# Editing a nanobody against a NAC alpha-like UBA domain

The target is a nascent polypeptide-associated complex (NAC) subunit alpha-like UBA domain-containing protein from Chlorellaceae, possibly just one domain of it.

Target sequence: MADVGGPSGSSSREGNEQAKALDKMTDQVEEREMKKVDQSKVQAAMAELAQQEREKQEATRQRERELAAVKVESGDVELIAAEFEIEKKAAERHLREAGGDVKAALRSLAMQA

Starting nanobody (VHH): QVQLAESGGGLVQAGGSLRLSCAASGRDSNFFSMGWFRQAPGKERDFVAGIFPRYDLTYYADSVKGRFTITRDNYKNTLYLQMDSLKPEDTAVYYCKGKSFSGSPTSSDDVWGQGTLVTVSS

The two are predicted to dock like this:
């Protein structure tokens, strides 16, 4: 039958193969770009976390230097520790955070009761 | 050797006022800190208000701030708690406490009163 009824069978099949090939190429490109984007996002996130950690560490060191410079009396530390039944080291830190001012340290600790 | 005695408890209607007293007697009644605590039935003893007499520093639990006032009369050795705007949840046995240091900052003596009952009816 000259009805060339297998009409464009090769052409339709080649069209499907080209479409499938393009879809496969598109999928491969998207996958590579998604992987590249994911790695870039991970690296950026890791860099940001590292910077935040460095900033936290420097802030902590600066705070500790400031606290160590505060003059405190050992008798005041012992009094606060006994009053609130806390370790001397904790009482000392509270007193340093209050600038060595016993009244301010007492007020701060009393408000936590 | 030192004793604390509370007084002034009783029955009062919600919104009312009551004044508690805590008289200190005996030798060595100089306290570094004094305060009021309360215990409702079936509950733990809770802090209400405190004073450090040396520093004239008072402090309050959030639940009573603005309603209760702690004061001390050094000549009478008496601690007071003025309780205004009373609520049913203020119902409790109220205890007076004093803390002193018997010659050592690592050793403290807590002195408690016997308690006085406050009942706030709705």
């Amino acid at each position: 039958m000259a009805d060339v009824g297998g009409p464009s069978g090769s052409s339709s099949r080649e069209g499907n193969e080209q479409a499938k090939a393009l879809d496969k190429m598109t999928d491969q490109v998207e996958e590579r770009e998604m992987k590249k984007v994911d790695q870039s996002k991970v690296q950026a996130a890791m860099a940001e976390l590292a910077q935040q950690e460095r900033e936290k560490q420097e802030a902590t060191r600066q705070r500790e230097r400031e606290l160590a410079a505060v003059k405190v009396e050992s008798g005041d530390v012992e009094l606060i520790a006994a009053e609130f039944e806390i370790e001397k080291k904790a009482a000392e830190r509270h007193l340093r955070e209050a600038g060595g001012d016993v009244k301010a340290a007492l007020r701060s600790l009393a408000m936590q009761a | 050797q030192v004793q604390l005695a509370e007084s002034g408890g009783g029955l009062v209607q919600a919104g009312g006022s009551l004044r508690l007293s805590c008289a200190a007697s005996g030798r060595d009644s100089n306290f570094f800190s004094m305060g009021w605590f309360r215990q409702a039935p079936g509950k733990e003893r809770d802090f209400v208000a405190g004073i450090f007499p040396r520093y004239d520093l008072t402090y309050y639990a959030d639940s009573v701030k603005g309603r209760f006032t702690i004061t001390r009369d050094n000549y009478k050795n008496t601690l007071y708690l003025q309780m205004d705007s009373l609520k049913p949840e203020d119902t409790a046995v109220y205890y007076c406490k004093g803390k002193s240091f018997s010659g050592s900052p690592t050793s403290s003596d807590d002195v408690w009163g016997q308690g006085t009952l406050v009942t706030v009816s709705s």

The site comprises helical target residues from Gly75 to Lys88 and from Val102 to Met111, with a loop at Glu85, Ile86 and Glu87. Numbering is sequential along each chain, with no antibody scheme.

All structures and binding outcomes here are computed, with no measurements behind them. Each step edits the best design so far, called the reference. The first reference is the starting nanobody, which the model cannot place reliably on the target.

## The binder's CDR2 and CDR3

Step 1. How does L57F+Y59N+F101V rate for affinity: positive, negative or null?

Prediction: Negative, most likely. Two binder edits lie in CDR2 and one in CDR3. Neither design docks convincingly, so contacts cannot explain the difference. The reference stays.

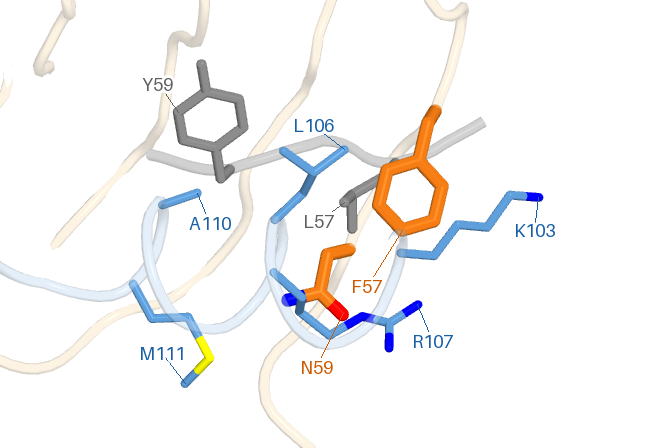
L57F and Y59N near target Lys103, Leu106, Arg107 and Ala110, with old side chains gray, new ones orange and target residues blue. These views use one predicted model apiece and draw its polar contacts as dashes; a bond that most other predictions lack is treated as absent in the text.

Step 2. Does K99R weaken or strengthen the binder's grip?

Prediction: It strengthens it greatly. A defined complex emerges, in which the binder's CDR3 Arg99 forms salt bridges with target Glu83 and Glu85 and hydrogen-bonds to the backbone of Ala82 and Glu83. Arginine keeps lysine's charge, but its broad guanidinium group can reach several acceptors at once, which probably suits this acidic helix end. The variant becomes the reference.

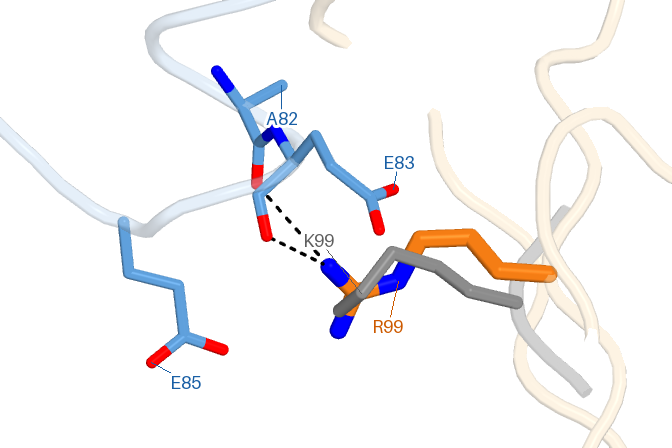
K99R beside target Ala82, Glu83 and Glu85.

Step 3. What is F52L likely to do to binding?

Prediction: Likely diminish it sharply. The binder's CDR2 Phe52 rests against target Glu83, Phe84 and Leu106, whereas the leucine variant finds no dependable placement. A smaller, branched side chain may fail to cover the surface that the ring spans. The edit is dropped.

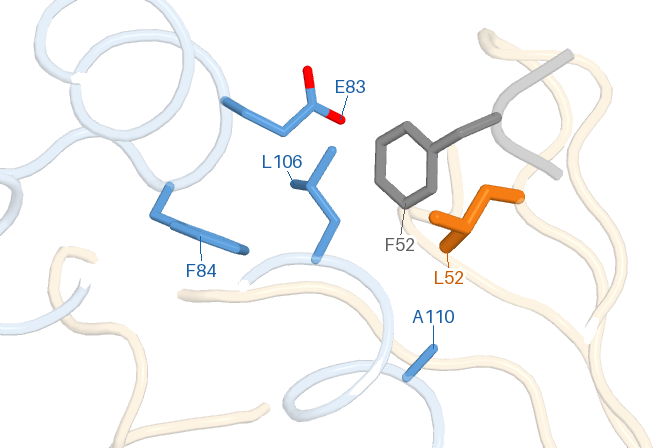
F52L among target Glu83, Phe84, Leu106 and Ala110.

Step 4. If we make F52Y+T106R, do we lose affinity?

Prediction: No, we gain it. Binder Tyr52 still touches target Glu83 and Leu106, gives up Phe84, and adds a hydrogen bond to Glu83. In CDR3, Thr106 only grazes target Glu78, while Arg106 lies against Glu78 and Leu79. Binder Phe32 also reaches target Leu106, though Arg99 loses its bond to target Ala82 and binder Pro105 leaves target Leu79. Either edit could account for the gain, and both enter the reference.

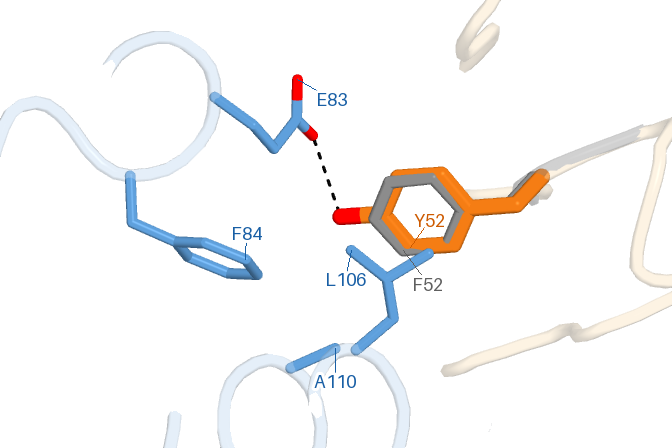
F52Y among target Glu83, Phe84, Leu106 and Ala110.

Step 5. Could L57F+R99K cost the binder some of its grip?

Prediction: No, the grip stays about as before. Binder Phe57 adds target Lys103 to leucine's contacts with Leu106 and Arg107. Binder Lys99 holds target Glu83 but loses Glu85. The nanobody shifts, and its Arg54 pairs with target Asp76, so gains may offset losses. The reference is unchanged.

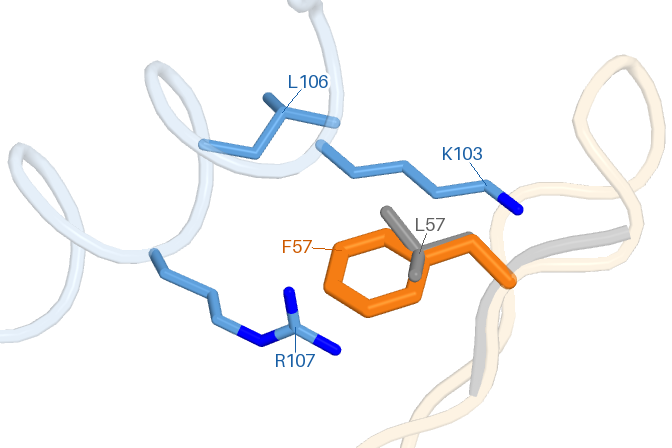
L57F beside target Lys103, Leu106 and Arg107, with the old binder laid onto the new pose.

## Around target Glu83 and Leu106

Step 6. Is F32M+Y52E positive, negative or null for affinity?

Prediction: Strongly negative, most likely. The binder's CDR1 Phe32 covers target Leu79, Glu83 and Leu106, next to Tyr52. With both rings gone, no reliable complex forms. Glu52 would bring a negative charge toward target Glu83, a plausible cause, though methionine may contribute. Neither edit is kept.

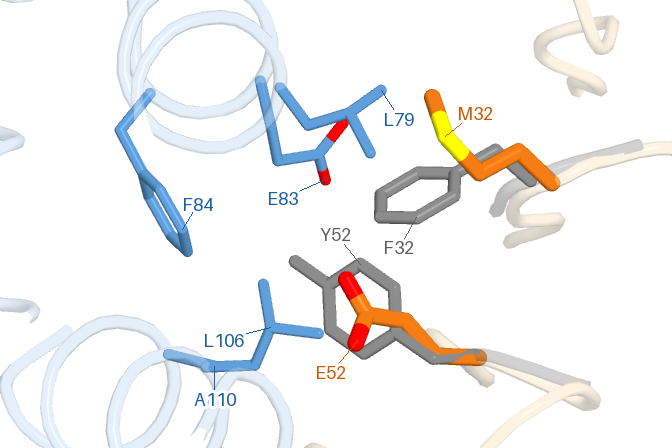
Y52E and F32M near target Leu79, Glu83 and Leu106, with the variant laid onto the earlier pose.

Step 7. Would L57S+F101Y+S104G weaken or strengthen the grip?

Prediction: Weaken it severely. Binder Leu57 leans on target Leu106 and Arg107, binder Phe101 on target Leu79, Ala82 and Glu83, and binder Ser104 just brushes target Glu78. The variant has no trustworthy placement. Lost nonpolar surface, an added hydroxyl or a floppier CDR3 could each be responsible. The reference stays.

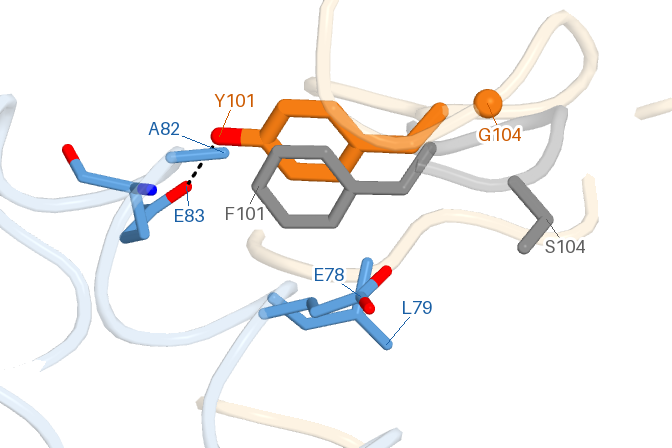
F101Y and S104G near target Glu78, Leu79, Ala82 and Glu83.

Step 8. What is Y55Q+Y59M+R99Y likely to do to binding?

Prediction: Likely diminish it greatly. In CDR2, binder Tyr55 lies on target Val102, Lys103 and Leu106, and Tyr59 on Ala110. The edits remove both rings, along with the charge that binder Arg99 offers target Glu83 and Glu85. Docking becomes uncertain, and no single edit can be blamed. All are discarded.

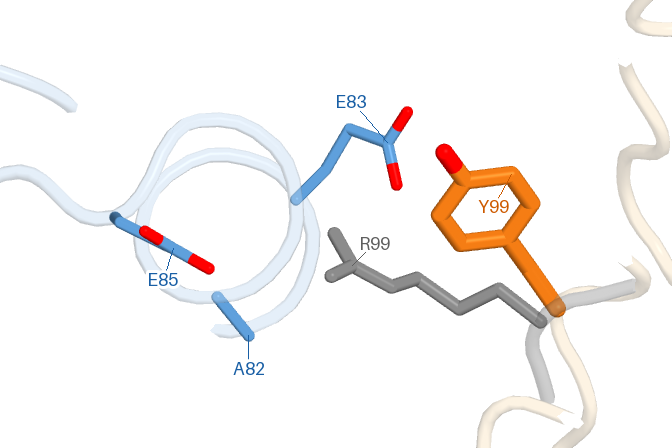
R99Y near target Ala82, Glu83 and Glu85, with the variant laid onto the earlier pose.

Step 9. If we make Y55F+Y59F, do we lose affinity?

Prediction: Yes, affinity falls. Both binder rings keep their packing partners, but the backbone of residue 55 no longer hydrogen-bonds to target Lys103. Since the edits remove only side-chain hydroxyls, that loss is presumably indirect. The reference keeps both tyrosines.

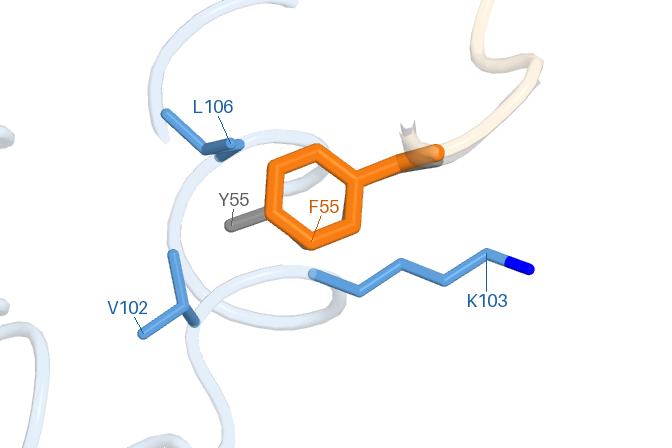
Y55F against target Val102, Lys103 and Leu106.

Step 10. Could L57F+R106T loosen the binder's hold?

Prediction: Yes, it loosens greatly. Binder Phe57 again adds target Lys103, while binder residue 106 moves from target Glu78 and Leu79 to Ile86 and Glu87. The nanobody shifts, and its Tyr55 trades target Lys103 for Asp76 and Leu79. Phe57 is tolerated in step 5, which casts suspicion on Thr106, although the accompanying edits differ. The pair is dropped.

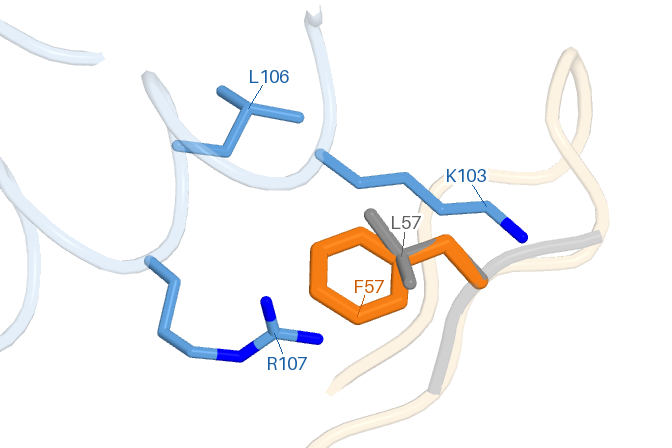
L57F beside target Lys103, Leu106 and Arg107, with the old binder laid onto the new pose.

Step 11. How does S33D rate for affinity?

Prediction: Strongly negative, most likely. The binder's CDR1 Ser33 hydrogen-bonds to target Glu83. Aspartate replaces that donor with a like charge, and repulsion probably explains why the model no longer settles on a complex. Serine stays.

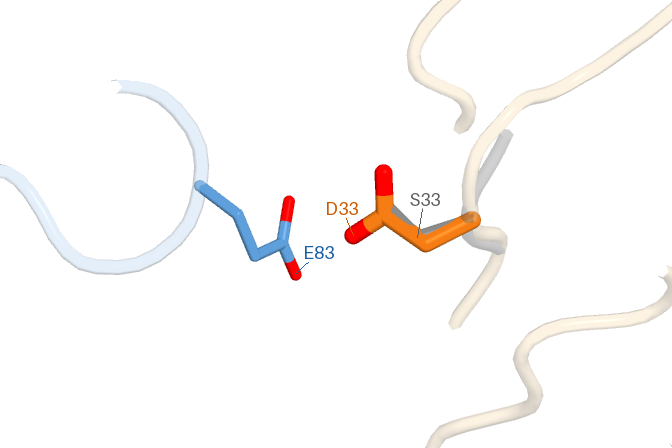
S33D beside target Glu83, with the variant laid onto the earlier pose.

## The rim of the interface

Step 12. Does Y55E+R106K weaken or strengthen the grip?

Prediction: It weakens it greatly. Binder Glu55 retains tyrosine's contacts but sits close to target Asp76, another acid. Binder Lys106 finds no lasting partner, where arginine has target Glu78 and Leu79. The complex shifts, and a new salt bridge from binder Arg54 to target Asp76 apparently cannot compensate. The reference stands.

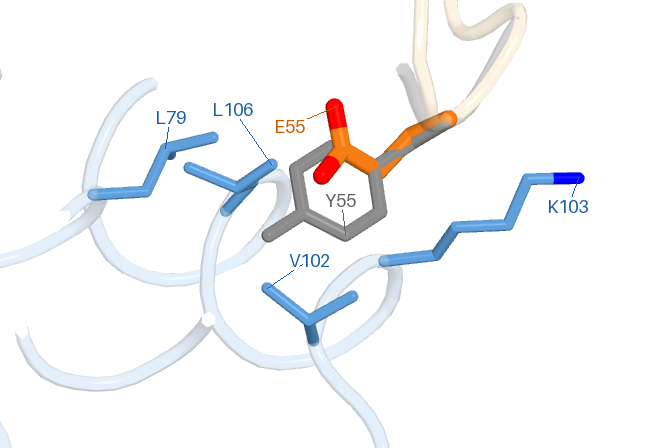
Y55E near target Leu79, Val102, Lys103 and Leu106, with the old binder laid onto the new pose.

Step 13. What is S33L+Y55F likely to do to binding?

Prediction: Likely diminish it sharply. The nanobody docks differently: its residue 33 exchanges the hydrogen bond to target Glu83 for contact with Leu109 and Ala110, and its residue 55 leaves the Val102 patch for Glu83. Phe55 stays on that patch in step 9, so the bulky, nonpolar Leu33 is the likelier cause. Neither edit is kept.

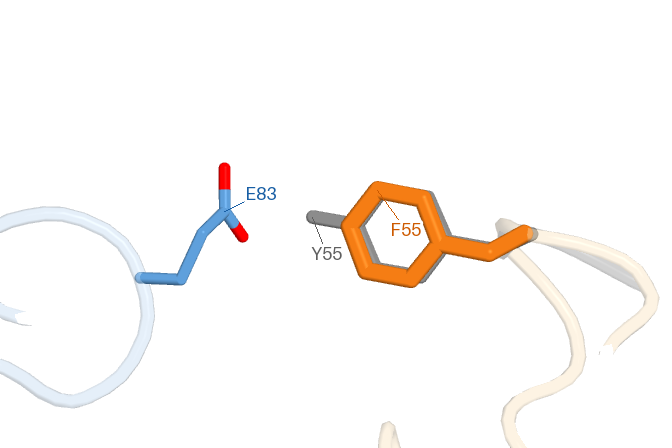
Y55F beside target Glu83, with the old binder laid onto the new pose.

Step 14. If we make Y59W, do we lose affinity?

Prediction: Yes, affinity falls steeply. Binder Tyr59 touches target Ala110, whereas tryptophan reaches Leu106, Arg107 and Met111. The nanobody shifts, however, pulling its Tyr55 off target Lys103 and its Phe32 off target Leu106. The larger ring seems to gain contacts at its neighbours' expense. Tyrosine stays.

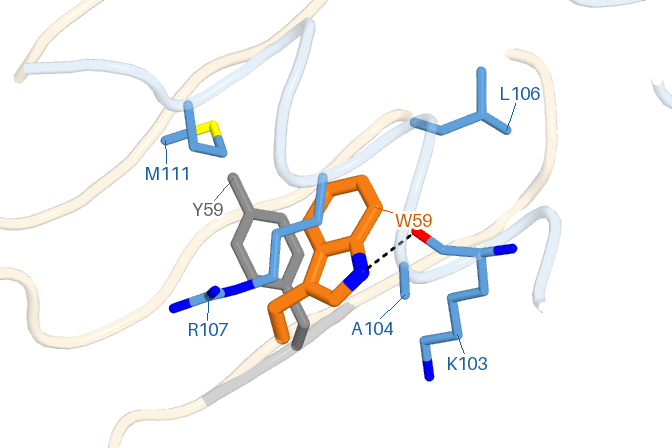
Y59W near target Leu106, Arg107 and Met111, with the old binder laid onto the new pose.

## The binder residues facing target Glu83

Step 15. Could Y52F+R99K+F101L cost the binder some of its grip?

Prediction: Yes, a great deal. All three binder positions contact target Glu83. The edits remove Tyr52's hydroxyl, Arg99's guanidinium and Phe101's ring, leaving no well-defined complex and no way to apportion the loss. The reference stays.

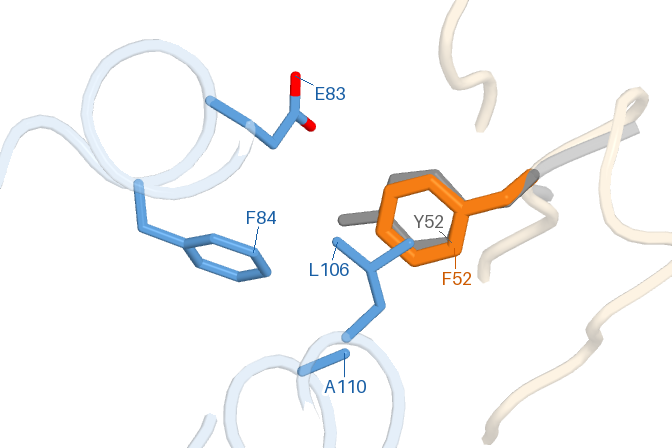
Y52F among target Glu83, Phe84, Leu106 and Ala110.

Step 16. Is Y52F+R99K positive, negative or null for affinity?

Prediction: Strongly negative, most likely. Docking is unreliable even with binder Phe101 intact. Phe52 works alongside Arg99 in step 2, and Lys99 alongside Tyr52 in step 5. This suggests that the binder can spare either the hydroxyl or the guanidinium near target Glu83, but not both. The pair is dropped.

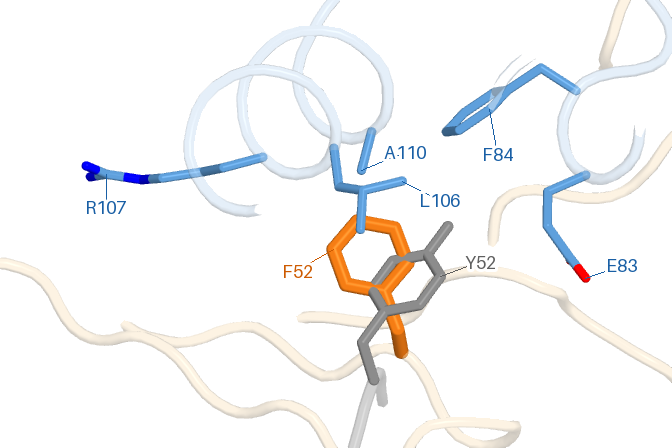
Y52F near target Glu83, Phe84, Leu106, Arg107 and Ala110.

Step 17. Would Y52R+R99H+R106I weaken or strengthen the grip?

Prediction: Weaken it severely. The model cannot seat this variant with any certainty. Binder Arg52 lacks the ring that meets target Leu106, the short and largely neutral His99 is ill suited to bridging target Glu83 and Glu85, and Ile106 replaces the arginine lying on target Glu78 and Leu79. Any of these could matter. The reference holds.

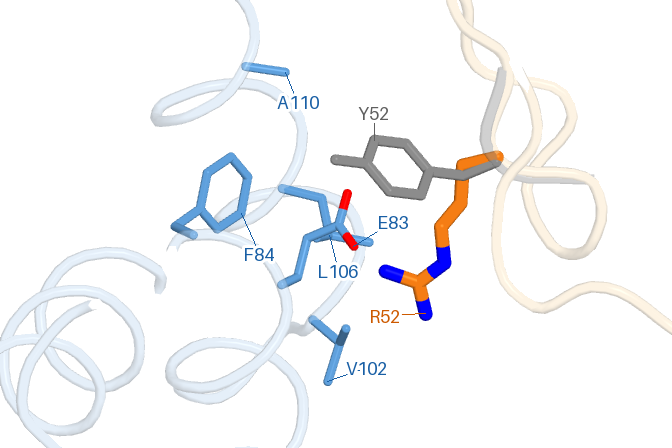
Y52R near target Glu83, Phe84 and Leu106, with the variant laid onto the earlier pose.

Step 18. What is F32I+Y52F+R106S likely to do to binding?

Prediction: Likely enhance it. Binder Ile32 keeps target Leu79 and Glu83 and swaps Leu106 for Ala82. Binder Phe52 loses the hydrogen bond to target Glu83 but adds contact with Ala110. Binder Ser106 leaves target Glu78 and Leu79 to touch Ala81 and hydrogen-bond to the Ile86 backbone.

The nanobody shifts, so that its Tyr55 gains target Leu79 and a hydrogen bond to Asp76, while its Arg99 lets go of target Glu85. Smaller side chains may allow a closer fit, but no edit can be credited alone. All three enter the reference.

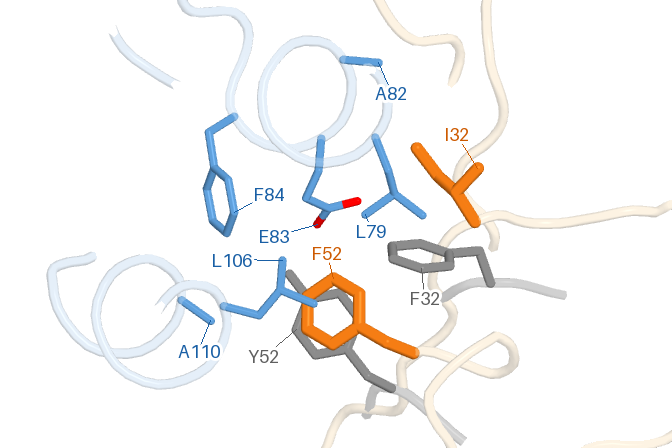
Y52F and F32I among target Leu79, Ala82, Glu83, Phe84, Leu106 and Ala110.

Step 19. If we make I32E, do we lose affinity?

Prediction: Yes, affinity falls steeply. Binder Ile32 nestles against target Leu79, Ala82 and Glu83, and the glutamate variant has no credible placement. A carboxylate is probably unwelcome on a nonpolar patch beside another acid. Isoleucine stays.

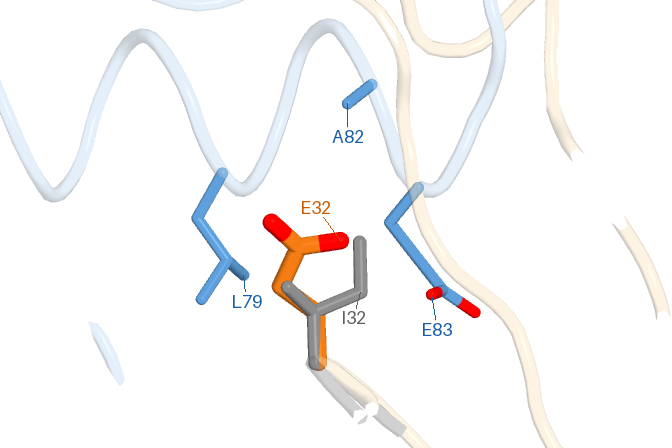
I32E near target Leu79, Ala82 and Glu83, with the variant laid onto the earlier pose.

## What this target wants

The best design overall comes from step 18 and differs from the start by F32I+K99R+T106S. Its interface is modelled with confidence, and its predicted binding is far better.

Final sequence: QVQLAESGGGLVQAGGSLRLSCAASGRDSNFISMGWFRQAPGKERDFVAGIFPRYDLTYYADSVKGRFTITRDNYKNTLYLQMDSLKPEDTAVYYCKGRSFSGSPSSSDDVWGQGTLVTVSS

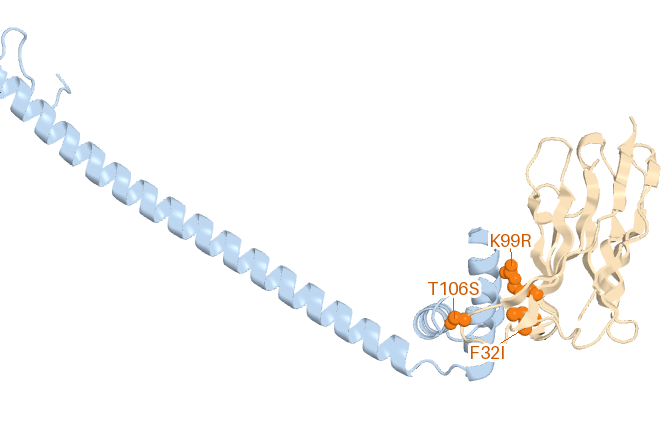
The final complex, with the target pale blue, the binder pale orange and side chains that differ from the start as orange spheres.

The predictions favor a binder organized around target Glu83, with arginine at binder position 99 for a salt bridge and a small hydrogen-bond donor, serine, at 33. Around these they favor nonpolar cover: isoleucine or phenylalanine at 32 and phenylalanine at 101 over target Leu79 and Ala82, and an aromatic ring at 52 against target Leu106.

At the rim, they favor binder Tyr55 spanning target Asp76 and the Val102 patch, a hydrophobic residue at 57, and Tyr59 on target Ala110. Binder Ser106 and Ser108 hydrogen-bond to the target loop at Ile86 and Glu85, and binder Arg54 and Thr58 to target Gly75 and Arg107, though none of these bonds is tested alone.

The predictions disfavor acids facing target Glu83, most clearly at binder positions 32 and 33, and probably one near target Asp76. They also argue against leucine at 52, tryptophan at 59, and pairing Phe52 with Lys99.